Side chains at a nanobody interface with PTS subunit IIB

The starting design is a nanobody (VHH) with no reliably modelled position on its target, the PTS glucose/sucrose transporter subunit IIB from Actinomycetes. Every structure and effect described here comes from comparing computed models, and none is measured.

Target sequence: MTTAQPAPPYPGDKYQATAAVLRDLLGGSGNITALEHCVTRLRLSLTERSLVNDTALRDHPAVLGVLERDTFQIIVGPAAVAPLTAALRHLLGPDADS

Starting design: QVQLVESGGGVVQPGRSLRLSCAASGFTFSNSNMGWYRQAPGKQRELVASIQVGTGSTNYADSVKGRFTISRDNSKNTMYLQMNSLKPEDTAVYYCAKWSFRSDGLHQYWGQGTQVTVSS

Predicted starting complex, target first:
């Protein structure tokens, strides 16, 4: 029954806390329609760009920069990107049905 | 088969209140991120409010902050949108929605919508 091993989650993990803050600054779970990462960046698709709290997002300590090209991208650095992506995916889509 | 059925819409005067309900079935209600969208004539569907799993934190569009409140009752598998101080610009079809972020991407499920009309 168990699928692929998820990223190692820790109760009270700073990545879980950071992911929850970023989710809210990005307008909540319903505003984020796609999530990927590359070496240093989260890459997101958003439904409603105006729901993003731009000032708080850019000022957040985990956010090293924001790029808006083909997608909305948040630079978080090579150490944080994978665990933060995993934490955020968990918050966006807990495996509840289907 | 996810089912979402909205109710509670109607025609009201500015300044009045309405409470929308979304009856849900076909999924684990308490473990789903859910929310309300609205679509006014000639406009894109916009996210109005959402309620997150876990902490139950909520997000609102700026245009409704302080006036609308999203909540849910897990014992009734029902989500609510309390809409106070309604304005003509709140006129729209309101949709209940749930999201599932699966390995192949975001899956969104919608109800049929309920019309809210605010006019004097």
């Amino acid at each position: 029954m168990t699928t692929a091993q998820p990223a190692p989650p820790y109760p009270g993990d700073k990545y879980q806390a950071t992911a929850a803050v970023l989710r809210d600054l990005l307008g909540g779970s319903g505003n984020i329609t796609a999530l990927e990462h590359c070496v240093t960046r989260l890459r997101l698709s958003l439904t409603e760009r105006s729901l993003v709290n731009d000032t708080a997002l850019r000022d957040h300590p985990a956010v090293l920069g924001v790029l808006e090209r083909d997608t909305f991208q948040i630079i978080v650095g090579p150490a944080a990107v994978a665990p933060l992506t995993a934490a955020l995916r968990h918050l966006l889509g807990p495996d509840a049905d289907s | 088969q996810v089912q979402l059925v909205e109710s509670g819409g109607g025609v009201v005067q500015p300044g009045r209140s309405l409470r929308l309900s979304c009856a849900a079935s076909g999924f684990t209600f308490s473990n789903s991120n859910m929310g309300w969208y609205r679509q006014a004539p000639g406009k894109q569907r916009e996210l109005v409010a959402s309620i997150q799993v876990g902490t139950g934190s909520t997000n609102y569009a700026d245009s409704v902050k302080g006036r609308f409140t999203i909540s849910r009752d897990n014992s009734k598998n029902t989500m609510y949108l309390q809409m106070n101080s309604l304005k003509p610009e709140d006129t729209a079809v309101y949709y209940c929605a749930k999201w599932s972020f699966r390995s192949d991407g975001l899956h969104q499920y919608w109800g049929q919508g309920t019309q809210v009309t605010v006019s004097s």

Residues are numbered sequentially along each chain, not by an antibody scheme. Target residues are labelled as such, and all others belong to the binder, whose recognition loops are CDR1, CDR2 and CDR3. Each trial alters the best design so far, the incumbent, and is ranked against it.

1. Is binding impaired by changing leucine 106 to asparagine? Prediction: yes, it is impaired. This CDR3 substitution trades a hydrophobic side chain for a polar amide of similar size. Neither version has a dependable placement, so contacts cannot explain the loss. The starting design remains the incumbent.

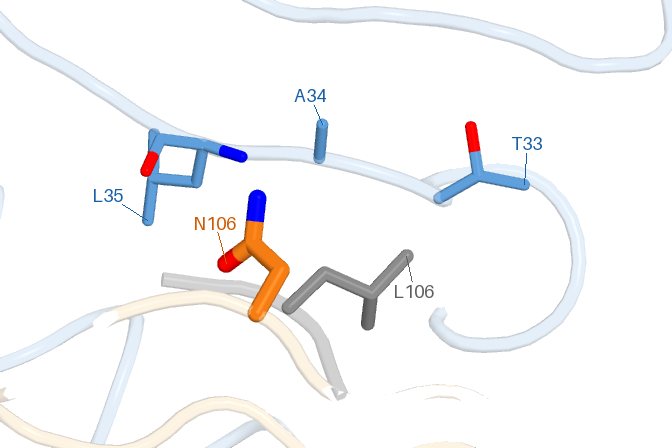
Leucine 106 to asparagine near target Thr33, Ala34 and Leu35, with the old binder laid onto the new pose, the old side chain gray, the new one orange and target residues blue. Here and below, any dashes link polar atoms that lie close in one sampled model; some don't hold up in repeat predictions, and the text doesn't count them.

2. After changing phenylalanine 27 to asparagine and leucine 106 to aspartate, how well does this binder bind? Prediction: probably less well than before. CDR1 and CDR3 each lose a hydrophobic side chain, and CDR3 gains a negative charge. The placement is still uncertain, and the two effects cannot be separated. Neither substitution is kept.

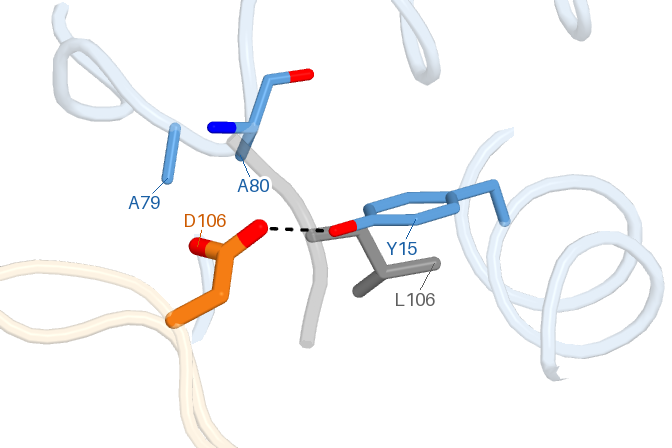
Leucine 106 to aspartate near target Tyr15, Ala79 and Ala80, with the old binder laid onto the new pose.

3. How does changing glutamine 52 to glutamate and glycine 54 to aspartate alter the way the binder recognises the target? Prediction: recognition improves greatly. The binder now takes a defined position, with both new CDR2 carboxylates forming salt bridges to Arg23 on a target helix. Glu52 also lies against target Arg23, Gly28 and Ser29, hydrogen bonding to the serine's side chain and backbone, while Asp54 touches target Leu91. These gains appear to outweigh the like charge of target Asp24 close to Glu52. Both substitutions are carried forward.

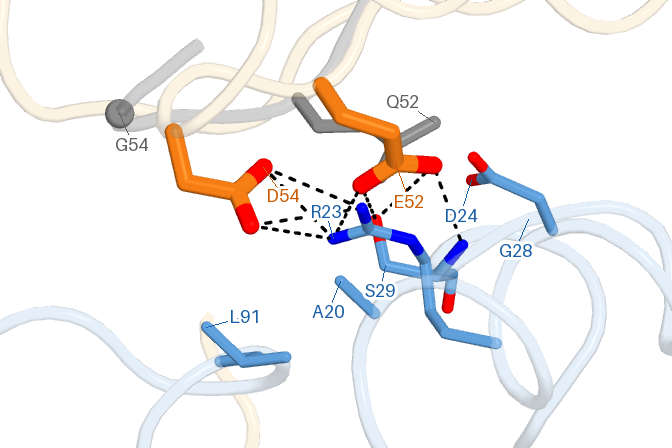
Glutamine 52 to glutamate and glycine 54 to aspartate, with target Arg23, Asp24, Ser29 and Leu91.

4. Is binding impaired by changing aspartate 104 to glycine? Prediction: not at all; it is enhanced. Neither residue holds a consistent contact with the target, so the gain has no direct explanation. Removing a charge or giving the CDR3 backbone more freedom may help. Gly104 joins the incumbent.

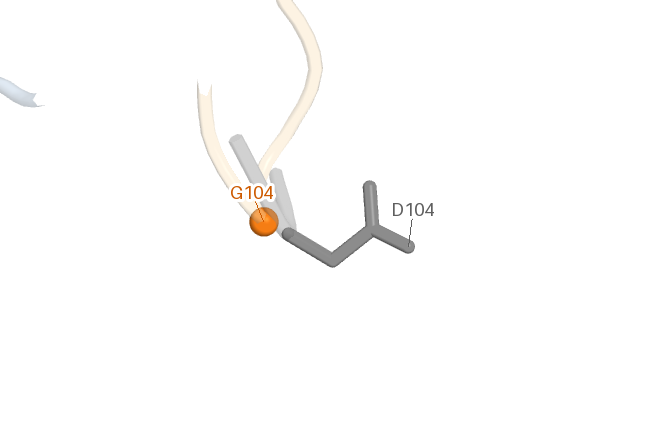
Aspartate 104 to glycine, with no target residue near enough to draw.

5. After changing glutamate 52 to leucine and aspartate 54 to glycine, how well does this binder bind? Prediction: probably far less well than before. The binder loses its defined position. Neither new residue can form a salt bridge with target Arg23, and a leucine side chain cannot hydrogen bond to target Ser29, which together probably account for the loss. The incumbent stands.

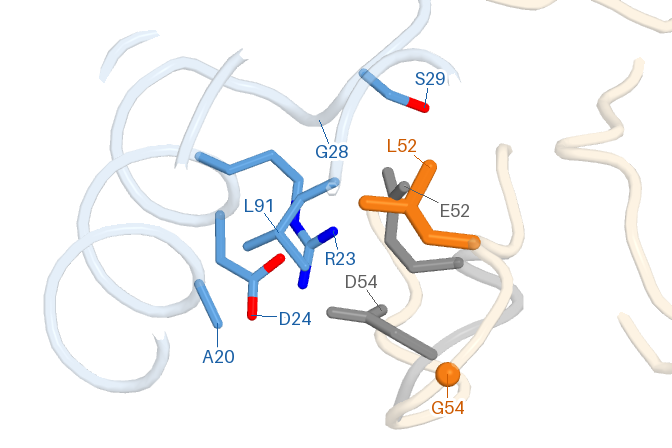
Glutamate 52 to leucine and aspartate 54 to glycine, laid onto the earlier pose beside target Arg23, Ser29 and Leu91.

6. How does changing tryptophan 99 to serine alter recognition of the target? Prediction: recognition worsens sharply. In CDR3, Trp99 covers target Ser29 and Gly30 and hydrogen bonds to the former, whereas Ser99 only grazes target Leu92, Gly93 and Asp95. Elsewhere, Asn33 and Leu47 gain contacts while Val53, Ser57 and Phe101 lose some. Serine is probably too small to replace a broad ring against these small target residues. Trp99 stays.

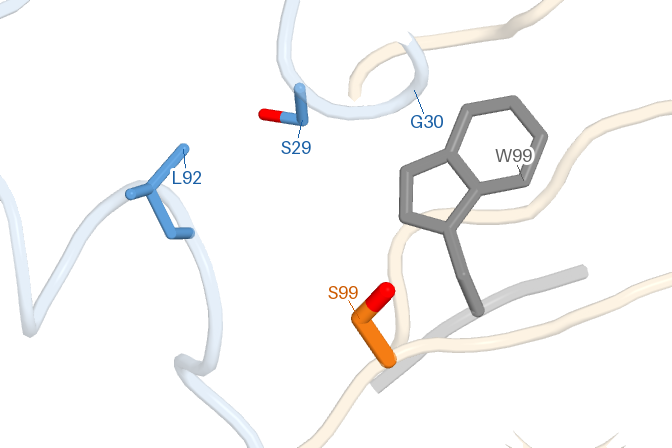
Tryptophan 99 to serine, with target Ser29, Gly30 and Leu92.

7. Is binding impaired by changing glutamate 52 to serine and asparagine 59 to glutamine? Prediction: yes, severely. No reliable placement remains. Asn59, in CDR2, only brushes target Asp24, Gly27 and Gly28, so the likelier cause is that short, neutral Ser52 cannot keep the salt bridge to target Arg23, though this trial does not isolate it. Both substitutions are dropped.

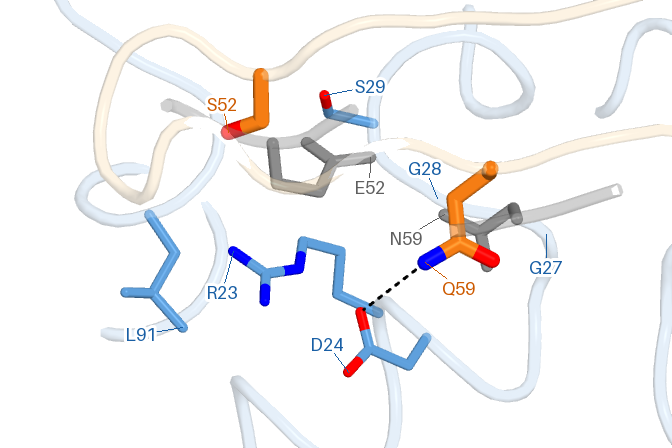
Glutamate 52 to serine and asparagine 59 to glutamine, with target Arg23, Asp24, Gly27 and Ser29.

8. After changing serine 100 to tyrosine and leucine 106 to tyrosine, how well does this binder bind? Prediction: probably less well than before. In CDR3, Ser100 hydrogen bonds to target Asp95, while Tyr100 instead rests against target Gly93 and Asp95. Leu106 sits on target Gly30 and Thr33 and pairs its backbone with that threonine. Tyr106 loses the pairing, although it hydrogen bonds to the backbone of target Gly30 and touches target Ile32 and Thr33. The bulkier rings may fit less well, despite added contacts from Leu47 and Phe101. Neither is kept.

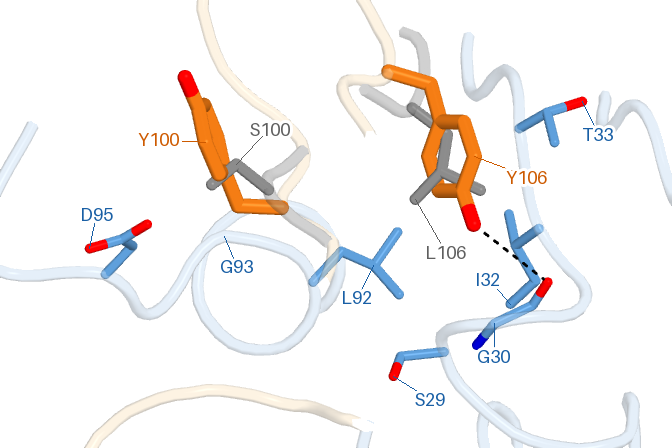
Serine 100 to tyrosine and leucine 106 to tyrosine, with target Gly30, Ile32, Thr33, Gly93 and Asp95.

9. How does changing glutamate 52 to serine and threonine 55 to glutamine alter recognition? Prediction: recognition worsens greatly. The binder no longer settles in one place. Thr55, in CDR2, has only a glancing contact with target Arg23, so losing the bonds from Glu52 to target Arg23 and Ser29 is again the more plausible cause. The incumbent is unchanged.

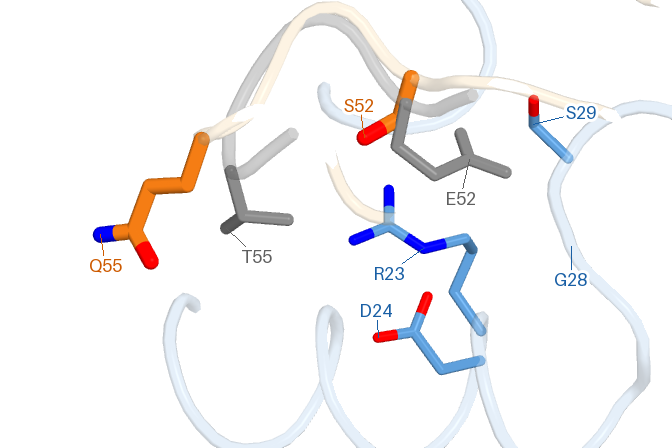
Glutamate 52 to serine and threonine 55 to glutamine, laid onto the earlier pose beside target Arg23, Asp24 and Ser29.

10. Is binding impaired by changing aspartate 54 to glycine alone? Prediction: yes, heavily. Glycine gives up both the salt bridge to target Arg23 and the contact with target Leu91, and new contacts from Ser32, Leu47 and Phe101 do not compensate. This isolates the value of Asp54. Unlike in trial 5, the binder keeps a defined position, which suggests that Glu52 helps to locate it. Asp54 stays.

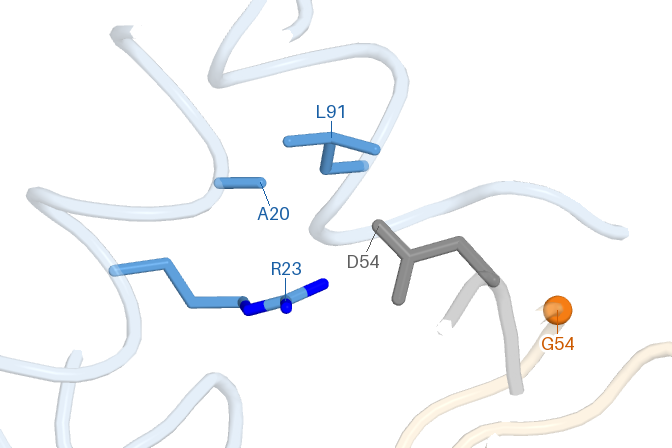
Aspartate 54 to glycine, with target Ala20, Arg23 and Leu91.

11. After changing tryptophan 99 to phenylalanine, how well does this binder bind? Prediction: probably better than before. Phe99 still covers target Ser29 and Gly30, without tryptophan's hydrogen bond. Asn33 gains a hydrogen bond to the backbone of target Leu92 and Leu47 meets target Gly30, while Ser100 loses its bond to target Asp95 and Phe101 leaves target Thr33. Read with trial 6, this suggests that ring packing matters more here than the hydrogen bond, and that the smaller ring fits better. Phe99 is carried forward.

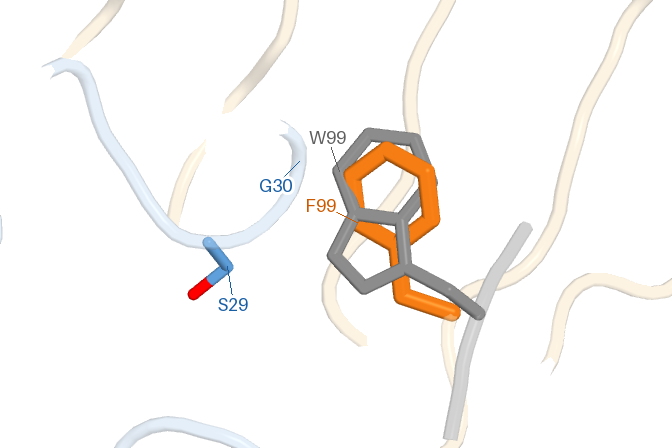
Tryptophan 99 to phenylalanine, with target Ser29 and Gly30.

12. How does changing threonine 55 to serine alter recognition? Prediction: recognition is essentially unchanged. Both residues merely skim target Arg23, so threonine's extra methyl group seems to contribute little. The incumbent keeps Thr55.

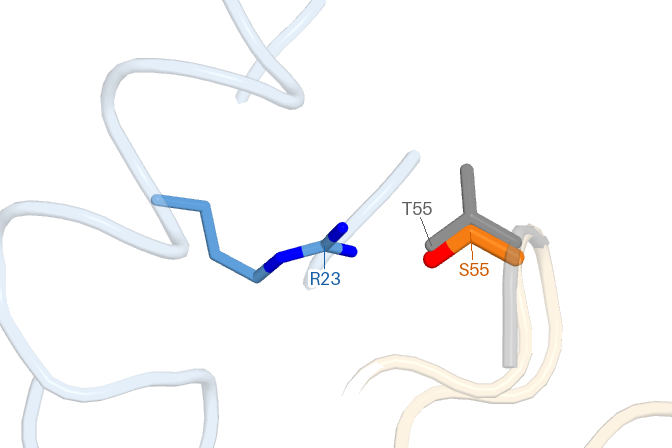
Threonine 55 to serine, with target Arg23.

13. Is binding impaired by changing asparagine 31 to phenylalanine and phenylalanine 101 to lysine? Prediction: yes, severely. In CDR1, Asn31 rests on target Pro94 and hydrogen bonds to its backbone, while Phe101 in CDR3 lies against target Ala34, Leu35 and Leu92. The variant has no dependable placement. Either removing the amide or bringing a charge to that hydrophobic patch could be responsible. Neither substitution is kept.

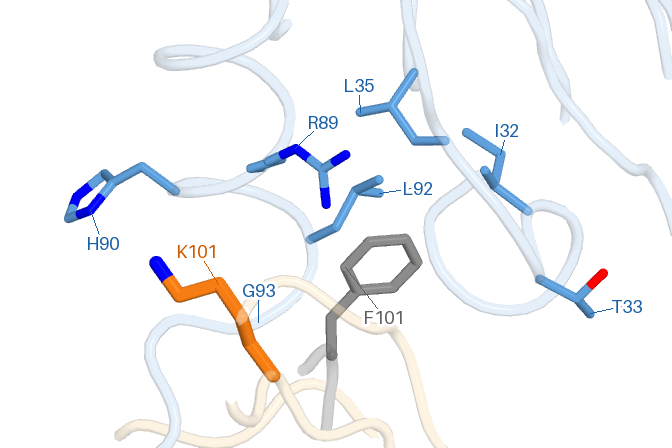
Phenylalanine 101 to lysine, with target Ile32, Leu35, Arg89 and Leu92.

14. After changing asparagine 59 to histidine and glycine 105 to arginine, how well does this binder bind? Prediction: probably better than before. Where Asn59 touches only target Gly27, His59 spans target Asp24, Gly27 and Gly28 and hydrogen bonds to the aspartate. In CDR3, Gly105 scarcely reaches target Thr33, whereas Arg105 lies on target Ala34 and forms a salt bridge with target Glu36. Framework Asp62 also gains a hydrogen bond to target Ser50. Each larger side chain reaches an acidic partner, so either or both may help. The pair is carried forward.

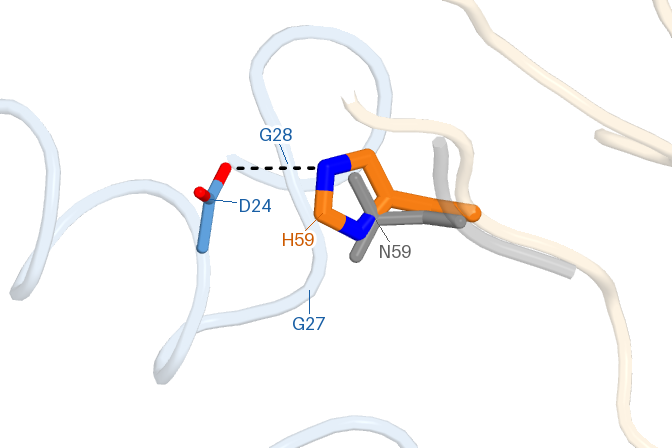
Asparagine 59 to histidine, with target Asp24, Gly27 and Gly28.

15. How does changing histidine 59 to aspartate and glycine 104 to isoleucine alter recognition? Prediction: recognition worsens sharply. The placement becomes uncertain. Asp59 would set a negative charge beside target Asp24, where histidine makes a hydrogen bond. Gly104 by now pairs its backbone with Leu35 on a target strand, and branched isoleucine may hinder the loop shape this requires. Either could explain the loss, and the incumbent stands.

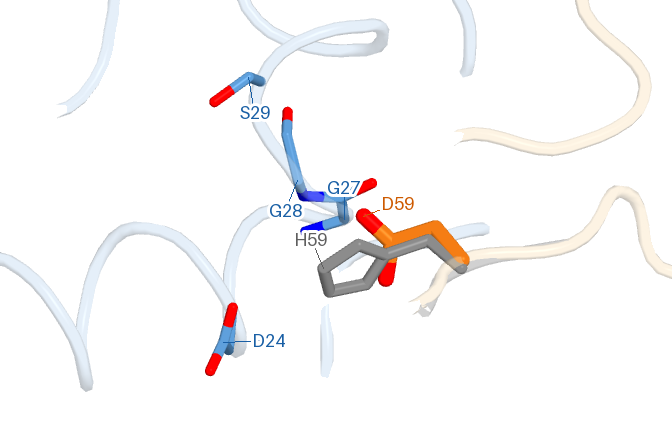
Histidine 59 to aspartate, laid onto the earlier pose beside target Asp24, Gly27, Gly28 and Ser29.

16. Is binding impaired by changing asparagine 33 to aspartate and glutamate 52 to tyrosine? Prediction: yes, greatly. Asn33, in CDR1, hydrogen bonds to target Ser29 and to the backbone of target Leu91 and Leu92. Aspartate lacks the amide's ability to donate hydrogen bonds, and tyrosine cannot replace the salt bridge from Glu52 to target Arg23. Both changes may contribute, and the variant cannot be placed with confidence. It is set aside.

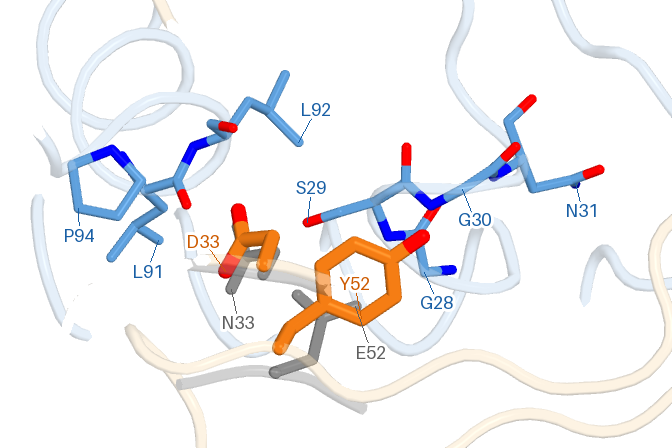
Asparagine 33 to aspartate and glutamate 52 to tyrosine, laid onto the earlier pose beside target Ser29, Leu91 and Leu92.

17. After changing glycine 104 to asparagine, how well does this binder bind? Prediction: probably about as well as before. Asn104 preserves the backbone pairing with target Leu35, leans on that residue and hydrogen bonds to target Arg89, which Phe101 now touches too. The additions bring no clear gain, perhaps because ordering and dehydrating a polar side chain has a cost. Gly104 stays.

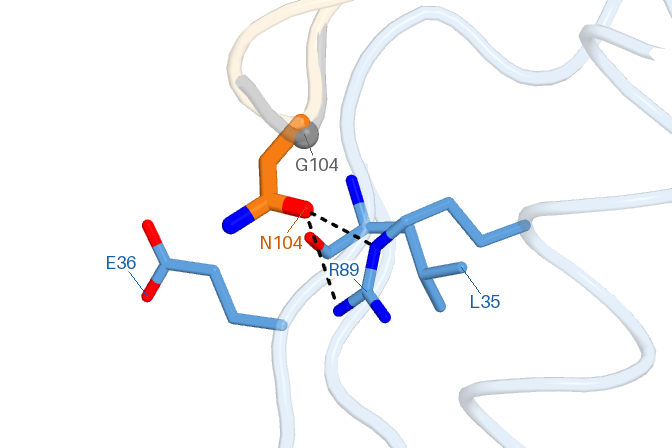
Glycine 104 to asparagine, with target Leu35, Glu36 and Arg89.

18. How does changing asparagine 33 to histidine and leucine 106 to asparagine alter recognition? Prediction: recognition worsens. His33 touches target Ser29, Leu92 and Pro94 and keeps the hydrogen bond to target Leu91, but loses those to target Ser29 and Leu92. Asn106 retains the backbone pairing with target Thr33, trading contact with target Gly30 for hydrogen bonds to the backbone of target Ser29 and Ile32. Leu47 and Ser100 gain contacts while Asp54, Ser57 and Asp62 lose some, so the cost may be spread across the interface. Neither substitution is kept.

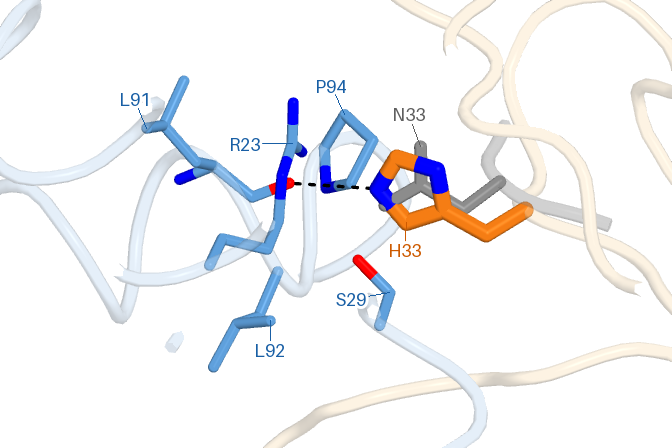
Asparagine 33 to histidine, with target Ser29, Leu91, Leu92 and Pro94.

The best design overall is the incumbent from trial 14, which differs from the start by Glu52, Asp54, His59, Phe99, Gly104 and Arg105. Its modelled interface is well defined, and it is predicted to bind far better than the starting design.

Final design: QVQLVESGGGVVQPGRSLRLSCAASGFTFSNSNMGWYRQAPGKQRELVASIEVDTGSTHYADSVKGRFTISRDNSKNTMYLQMNSLKPEDTAVYYCAKFSFRSGRLHQYWGQGTQVTVSS

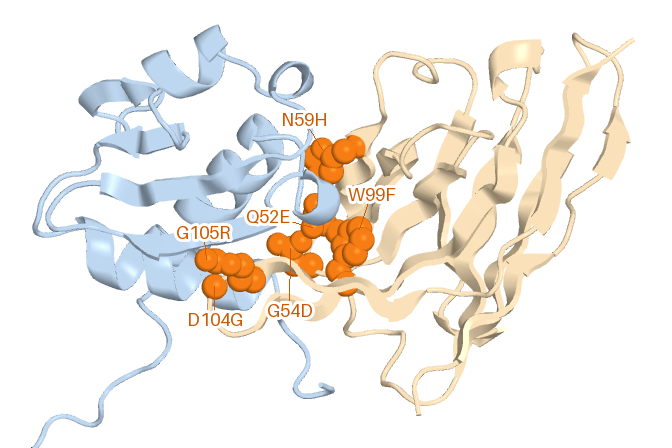
The whole final complex, with the target pale blue, the binder pale orange and side chains that differ from the start as orange spheres.

What does this target want from a binder? The predictions most clearly favor acidic side chains at positions 52 and 54, both paired with target Arg23. They also favor an aromatic ring at 99 over target Ser29 and Gly30, with phenylalanine ahead of tryptophan. His59 and Arg105, facing target Asp24 and Glu36, are favored as a pair.

Along the target strand, glycine or asparagine at 104 and leucine at 106 pair their backbones with target Leu35 and Thr33, while Phe101 covers a hydrophobic patch. The amides of Asn31 and Asn33 bond to the target backbone at Pro94, Leu91 and Leu92. Support for positions 31, 33 and 101 rests on contacts and combined substitutions, so it is less direct. Leu47, Ser57, Asp62 and Lys98, the last forming a salt bridge with target Asp95, complete the modelled interface but are never varied.

The predictions weigh against removing the CDR2 acids, shrinking position 99 to serine or placing aspartate at 104. More tentatively, they disfavor aspartate at 33 or 59, lysine at 101, isoleucine at 104 and polar replacements for Leu106. Position 55 accepts threonine or serine about equally.